An exposed tryptophan, a nearby phenylalanine and a rim of charged side chains pose a mixed chemical problem: a binder must cover nonpolar surface while accommodating the polar groups around it. This site belongs to the single-stranded DNA-binding protein of Ruminococcus. Every structure and outcome below is computed, and none is measured.

Target sequence: MLNKFLVAGRMTADPEIKTVGDNRLCKFTIACERPKRKGEEKTETDFFTCTAWNRNADVVVDWFGKGDIITLVGAVHINQYEKNGEKRNSTEVKVEEIHFSGGKKNNNTNAGSDEEPLF

Starting minibinder, 91 residues: SDEEEEEARRRRRYRRILRRMRRRIEDYFENDADDPELAAAAGRFREIFSRIIEADDEEFDDLFREMRRSFQEHVDVFAEIRARRAARAAQ

Co-folded model of the target and the binder:
């Protein structure tokens, strides 16, 4: 089934990486401002919790810090859990690709060609 | 123009990232350098990063693209450096 989420946002904090069994995990949050509506003085901001594993985790922790813009392709996972007797949902983005925006582009070749994920 | 300003911001962001990574390499050389093979690889990346940081805009784009081709090796090197720093911090 198709489950793809494309997002670019600003890192809310410096990422940290940890070992979980034989794997490496980096959980981080990105802030994504919504377009400003006509007549509004404030923009609304969406916060996405992201999970990166192994080489993707390495890329996040090495190449991105607080305030940096990161561009992702991932899948949305919704996890149910219980807190204080109540069922709750936790939405997270499982990172599949991390993109650096490329250098100079020409008119029509740039949709990801030089910005293909290396990570 | 807006496009030129956006490209300039992007290059400044990448230079900042590369300086941060180069500082991690310097910390490795100062505190954790114990494996000649890893040290040689780290030294190569320090040199590449310095060239990109100092390059003019046109050379920057070419050098950065070339560096992307070795990203898998470079990710492995930094994972190893990170592991040594973590081990030192746990002492």
């Amino acid at each position: 089934m198709l489950n793809k989420f494309l997002v670019a946002g600003r890192m809310t904090a410096d990422p940290e990486i940890k070992t979980v069994g034989d794997n490496r995990l980096c959980k981080f949050t990105i802030a994504c401002e919504r377009p400003k509506r006509k007549g509004e003085e404030k923009t609304e901001t969406d916060f996405f919790t992201c999970t990166a594993w192994n080489r993707n985790a390495d890329v996040v922790v090495d190449w991105f810090g607080k305030g940096d813009i990161i561009t992702l392709v991932g899948a949305v996972h919704i996890n149910q859990y219980e807190k204080n007797g109540e069922k709750r949902n936790s939405t997270e983005v499982k990172v599949e690709e991390i993109h650096f925006s490329g250098g100079k582009k020409n008119n029509n070749t740039n949709a990801g060609s030089d910005e293909e994920p290396l990570f | 123009s807006d496009e030129e300003e956006e490209e300039a911001r992007r290059r400044r962001r990448y230079r900042r990232i590369l300086r941060r990574m180069r500082r991690r390499i310097e910390d490795y050389f100062e505190n954790d350098a114990d494996d000649p093979e890893l040290a040689a690889a780290a030294g190569r990346f320090r040199e590449i990063f310095s060239r990109i940081i100092e390059a003019d805009d046109e050379e920057f784009d070419d050098l950065f693209r070339e560096m992307r081709r070795s990203f898998q090796e470079h990710v492995d090197v930094f994972a190893e450096i990170r592991a040594r720093r973590a081990a030192r911090a746990a002492q």

Initially, binder Ile17, Leu18 and Met21 in helix 1 join Met67 and Phe71 in helix 3 around target Trp63, while binder Tyr14 lies against target Phe100. Binder arginines pair with target Asp58, Asp62 and Asp68. Each trial makes substitutions in the current lead, meaning the best binder so far.

Trial 1 changes arginine 16 to lysine and histidine 74 to leucine. The variant is predicted to bind far less tightly than the starting design. Binder Arg16 had formed a salt bridge with target Asp68, and His74 in helix 3 had grazed target Trp63. The variant has no reliable placement, so the cause is unresolved.

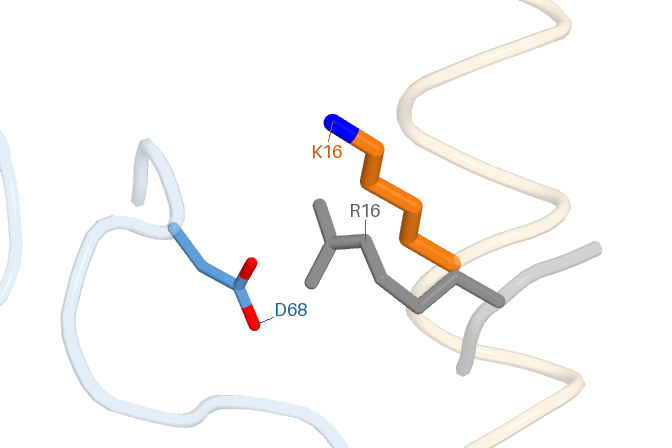
Arginine 16 to lysine, overlaid on the earlier pose near target Asp68, with the old side chain gray, the new one orange and target residues blue. Each close-up shows one of several predicted models, with close polar atoms joined by dashes; some don't hold up in repeat predictions, and the text doesn't count them.

Trial 2 changes arginine 68 to methionine and arginine 69 to glutamate, both in helix 3. The predicted result is tighter binding, and the variant becomes the current lead. Position 68 trades a hydrogen bond to the backbone of target Asp114 for packing against target Phe100 and Asn108, as the binder shifts. Methionine plausibly suits this aromatic surface, although the charge reversal at 69 could contribute without steady contact.

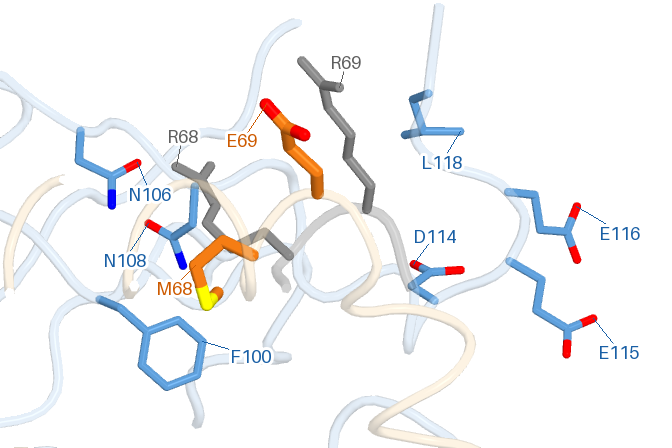
Arginine 68 to methionine and arginine 69 to glutamate, with target Phe100, Asn108 and Asp114.

Trial 3 changes arginine 16 to tryptophan and isoleucine 17 to tyrosine. This form is predicted to perform far worse than the current lead, with no dependable pose. The original residues paired with target Asp68 and rested on target Trp63, respectively. Two bulky rings may be hard to fit here.

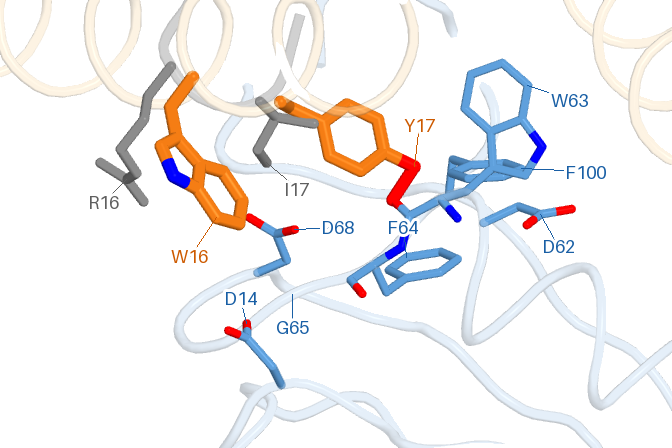
Arginine 16 to tryptophan and isoleucine 17 to tyrosine, with target Trp63, Phe64 and Asp68.

Trial 4 changes methionine 21 to aspartate and aspartate 61 to glutamine. The modelled complex is much weaker than the current lead's, and its geometry is uncertain. Binder Met21 had covered target Trp63, whereas binder Asp61 in helix 3 had no stable contact. A likely cost is burying a carboxylate beside that ring and near target Asp62.

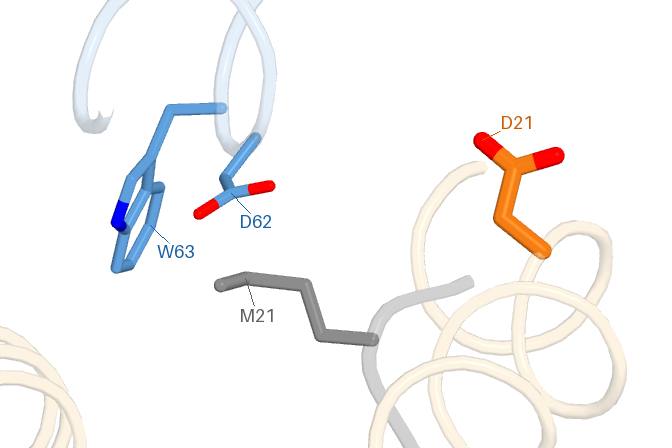
Methionine 21 to aspartate, overlaid on the earlier pose near target Asp62 and Trp63.

Trial 5 changes tyrosine 14 to threonine and phenylalanine 71 to leucine. The pair produces far weaker predicted binding and no trustworthy pose. Both original rings lay against target Phe100, with binder Tyr14 also hydrogen bonding to its backbone and binder Phe71 reaching target Val59 and Trp63. Smaller side chains may leave this patch poorly covered.

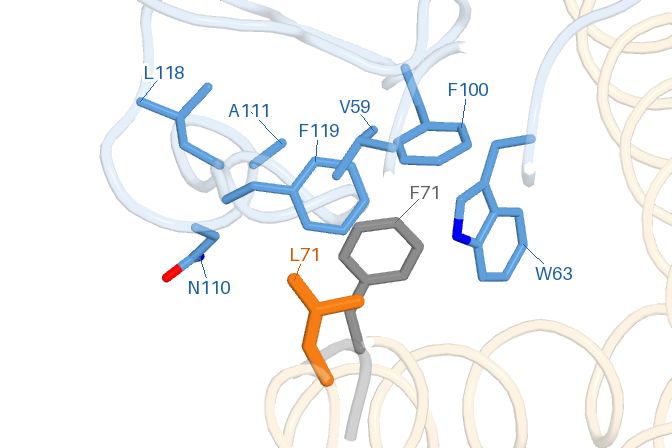
Phenylalanine 71 to leucine, with target Val59, Trp63 and Phe100.

Trial 6 combines arginine 16 to tryptophan with phenylalanine 71 to leucine. This form is predicted to fare worse than the current lead. In a shifted pose, binder Trp16 only brushes target Asp68, and binder Leu71 meets target Trp63 and Leu118 but leaves Val59 and Phe100. Because this variant still docks, the larger losses in trials 3 and 5 may owe more to the substitutions at 17 and 14.

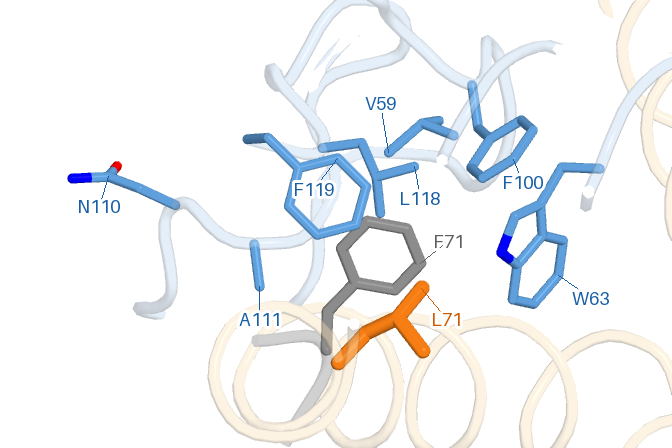
Phenylalanine 71 to leucine, with target Trp63, Phe100 and Leu118.

Trial 7 changes arginine 10 to threonine and aspartate 76 to leucine. The variant is expected to bind far less tightly than the current lead and cannot be placed reliably. Binder Arg10 in helix 1 had only skimmed target Phe100 and Ser101, but Asp76 in helix 3 had formed a salt bridge with target Arg55. Losing that charge pair is a plausible cause.

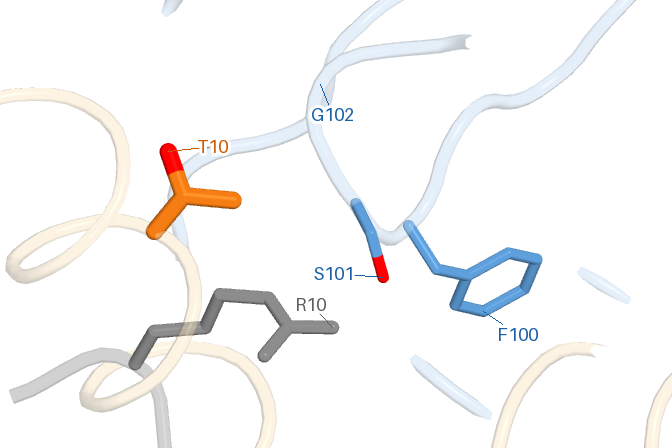
Arginine 10 to threonine, with target Phe100, Ser101 and Gly102.

Trial 8 changes arginine 16 to alanine and arginine 20 to isoleucine. The computed effect is much weaker binding, without a settled pose. Neither replacement can supply the earlier polar contacts: a salt bridge from position 16 to target Asp68 and a hydrogen bond from position 20 to the backbone of target Trp63. This acidic edge may need some positive charge opposite it.

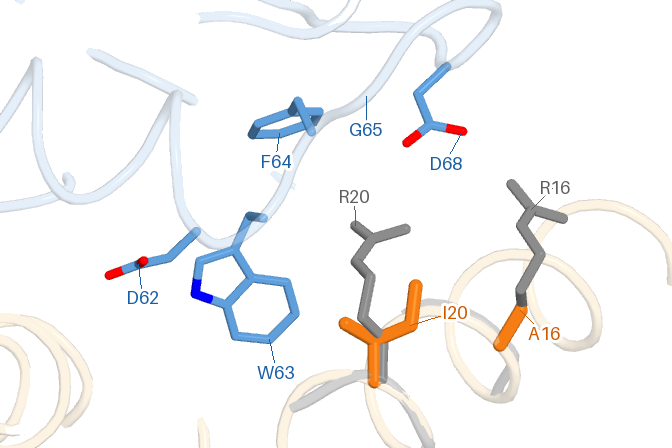
Arginine 16 to alanine and arginine 20 to isoleucine, overlaid on the earlier pose near target Trp63 and Asp68.

Trial 9 changes arginine 65 to aspartate and phenylalanine 71 to tyrosine. This form is predicted to outperform the current lead and replaces it. Binder Tyr71 keeps a ring against target Trp63 and adds a hydrogen bond to target Asp62, while position 65 in helix 3 makes no steady contact in either form. The hydroxyl may explain the gain, which comes despite lost salt bridges from binder Arg16 and Arg24.

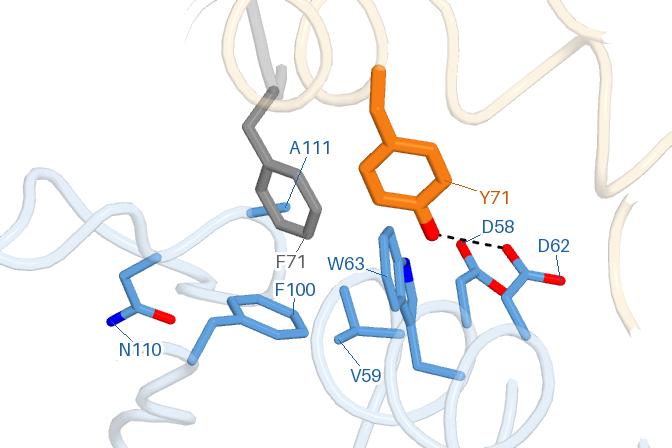
Phenylalanine 71 to tyrosine, with target Val59, Asp62, Trp63 and Phe100.

Trial 10 changes glutamate 66 to arginine and glutamine 72 to methionine in helix 3. The modelled complex is tighter than the current lead's, and both substitutions are carried forward. Binder Met72 retains a backbone hydrogen bond to target Arg55 and contacts target Val59 instead of Ala111. Position 66, previously free, meets Leu118 in the target's C-terminal tail, and binder Arg44, Phe45 and Ile48 in helix 2 also engage the tail. Either area of new packing could help.

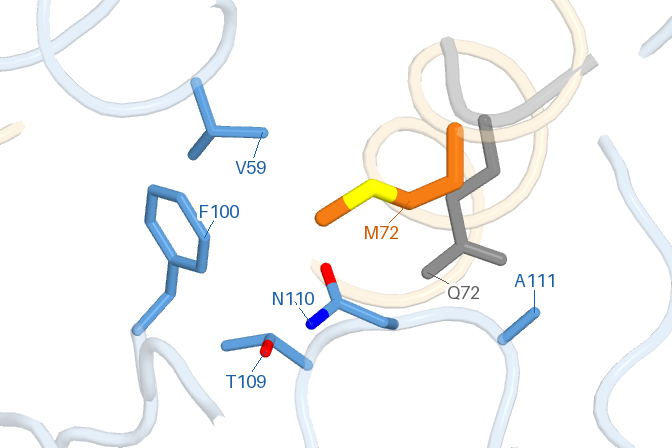
Glutamine 72 to methionine, with target Val59, Phe100 and Ala111.

Trial 11 changes leucine 18 to methionine and serine 70 to aspartate. Together they produce far weaker predicted binding. Binder Met18 still touches target Trp63. In helix 3, Asp70 stays against target Phe119 but loses serine's hydrogen bonds to the backbone of target Leu118 and Phe119. Either the lost bonds or an altered fit at the tryptophan could be responsible.

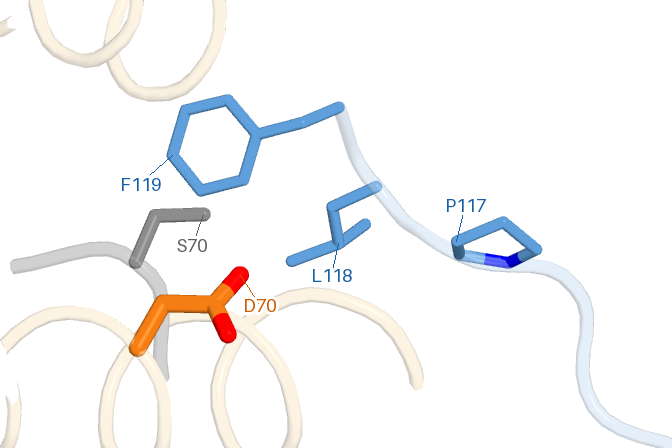
Serine 70 to aspartate, with target Pro117, Leu118 and Phe119.

Trial 12 changes glutamate 7 to alanine and arginine 66 to aspartate. Predicted performance is about level with the current lead, which stays. Position 7 in helix 1 gives up a faint contact with target Gly102. The pose shifts, and position 66 and helix 2 release the target's tail. Those contacts therefore seem dispensable, which hints that Met72 matters more in trial 10.

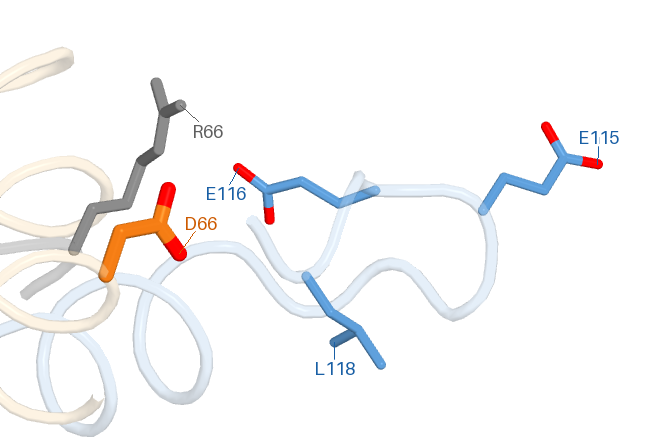
Arginine 66 to aspartate, with target Glu115, Glu116 and Leu118.

Trial 13 changes methionine 67 to valine and histidine 74 to tryptophan. The variant is predicted to bind much less tightly than the current lead, and no clear arrangement emerges. The original residues had rested on target Trp63 and Phe119, respectively. Short, branched valine may fail to reach its partner, or the larger ring at 74 may crowd the interface.

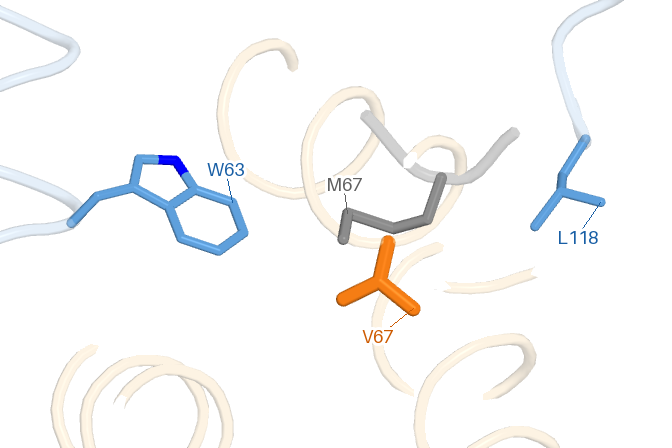
Methionine 67 to valine, overlaid on the earlier pose near target Trp63 and Leu118.

Trial 14 changes alanine 41 to lysine and valine 75 to threonine. Predicted binding is essentially unaltered, so the current lead is retained. Position 41 in helix 2 has no lasting contact either way, while position 75 in helix 3 moves from target Asp58 to Arg55. Threonine resembles valine in shape and probably suits this polar rim equally well.

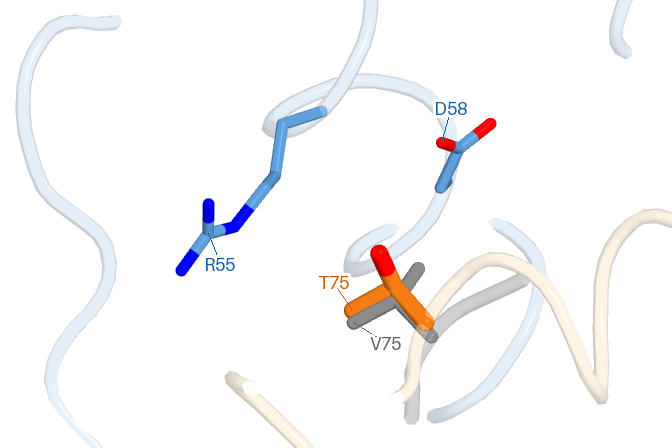
Valine 75 to threonine, with target Arg55 and Asp58.

Trial 15 changes glutamate 6 to alanine and serine 70 to aspartate. This form is predicted to perform on a par with the current lead and is not adopted. Position 6 in helix 1 remains out of contact, and Asp70 loses serine's hold on the target's tail. Aspartate is thus tolerable here, casting suspicion on leucine 18 to methionine in trial 11, although the contacts do not explain that sensitivity.

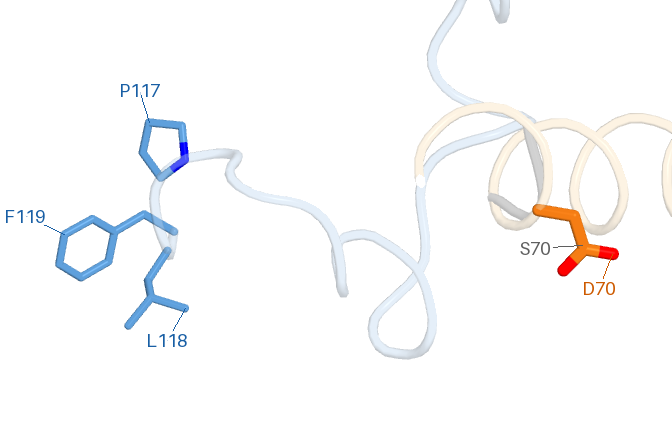
Serine 70 to aspartate, shown with target Pro117, Leu118 and Phe119.

Trial 16 changes phenylalanine 45 to leucine and leucine 63 to valine. The computed complex is far weaker than the current lead's. Position 45 loses target Phe119, and position 63 in helix 3 loses a marginal contact with target Leu118. The binder shifts, breaking its Arg20 salt bridge to target Asp68. Since tail contacts appear expendable, the smaller side chains may instead disturb packing between the binder's helices.

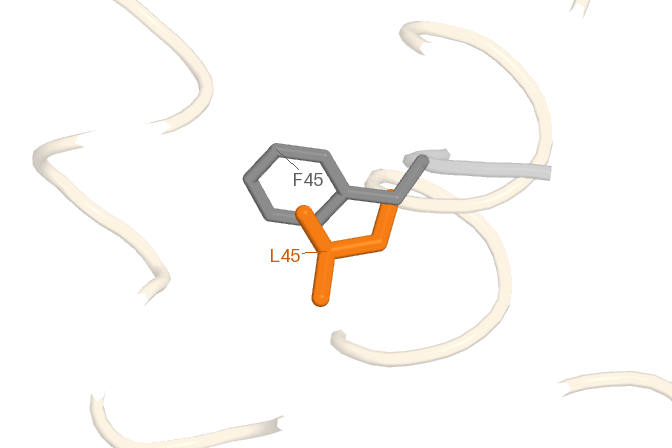
Phenylalanine 45 to leucine, with the old binder overlaid on the new pose and no target residue close enough to draw.

Trial 17 changes isoleucine 17 to threonine and glutamate 69 to lysine. The expected result is weaker binding. Binder Thr17 keeps target Trp63 but loses Asp68, while position 69 touches target Pro117 as before. Binder Arg82 also comes close to the like charge of target Arg24. Reduced nonpolar coverage and charge repulsion may both contribute.

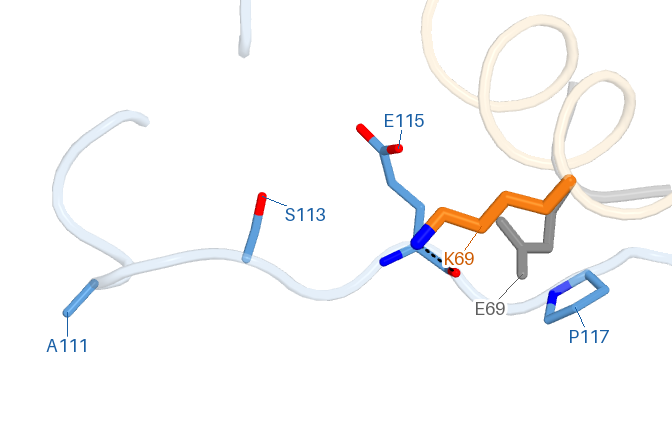
Glutamate 69 to lysine, with target Glu115 and Pro117.

Trial 18 changes arginine 13 to phenylalanine and arginine 66 to phenylalanine. This form is predicted to perform worse than the current lead. As the pose shifts, position 13 in helix 1 moves from target Ile69 to Asp68, and position 66 leaves target Leu118. The latter loss is tolerated in trial 12, so a nonpolar ring beside the target's carboxylate is the likelier liability.

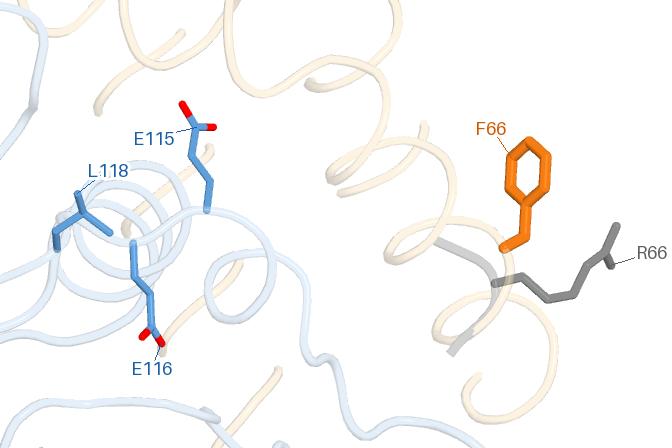
Arginine 66 to phenylalanine, with target Glu115, Glu116 and Leu118.

The best design overall comes from trial 10 and is predicted to bind far better than the start. It carries arginine 65 to aspartate, glutamate 66 to arginine, arginine 68 to methionine, arginine 69 to glutamate, phenylalanine 71 to tyrosine and glutamine 72 to methionine.

Final sequence: SDEEEEEARRRRRYRRILRRMRRRIEDYFENDADDPELAAAAGRFREIFSRIIEADDEEFDDLFDRMMESYMEHVDVFAEIRARRAARAAQ

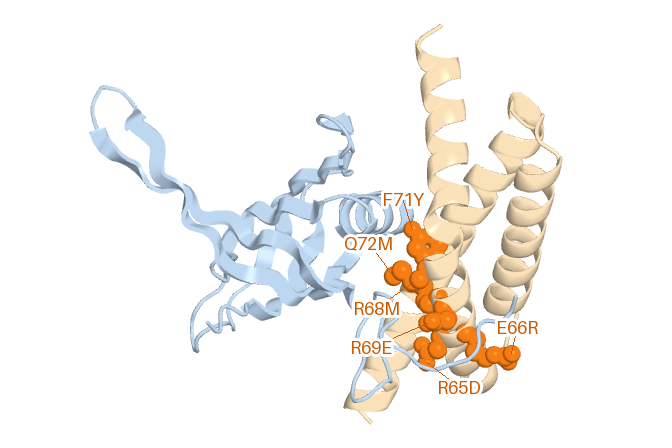
The final complex, with the target pale blue, the binder pale orange and side chains that differ from the start as orange spheres.

The predictions favor a closely fitted nonpolar surface over target Trp63, Phe100 and Val59, built from binder Ile17, Leu18 and methionines 21, 67, 68 and 72. Tyrosines suit binder positions 14 and 71, where they combine aromatic packing with hydrogen bonds. At the rim, the favored design sets binder Arg20 and Arg82 against target aspartates and retains Asp76. Contacts with the target's tail seem less important, and binder positions 66, 70 and 75 accept some polar replacements.

Because every trial pairs substitutions, individual assignments remain inferences. Within that limit, the predictions argue against placing charge at binder position 21, shrinking the rings at 14 and 71, reshaping 17, 18, 67 or 74, trimming 45 and 63 together, or replacing the arginines that face target Asp68 with nonpolar side chains.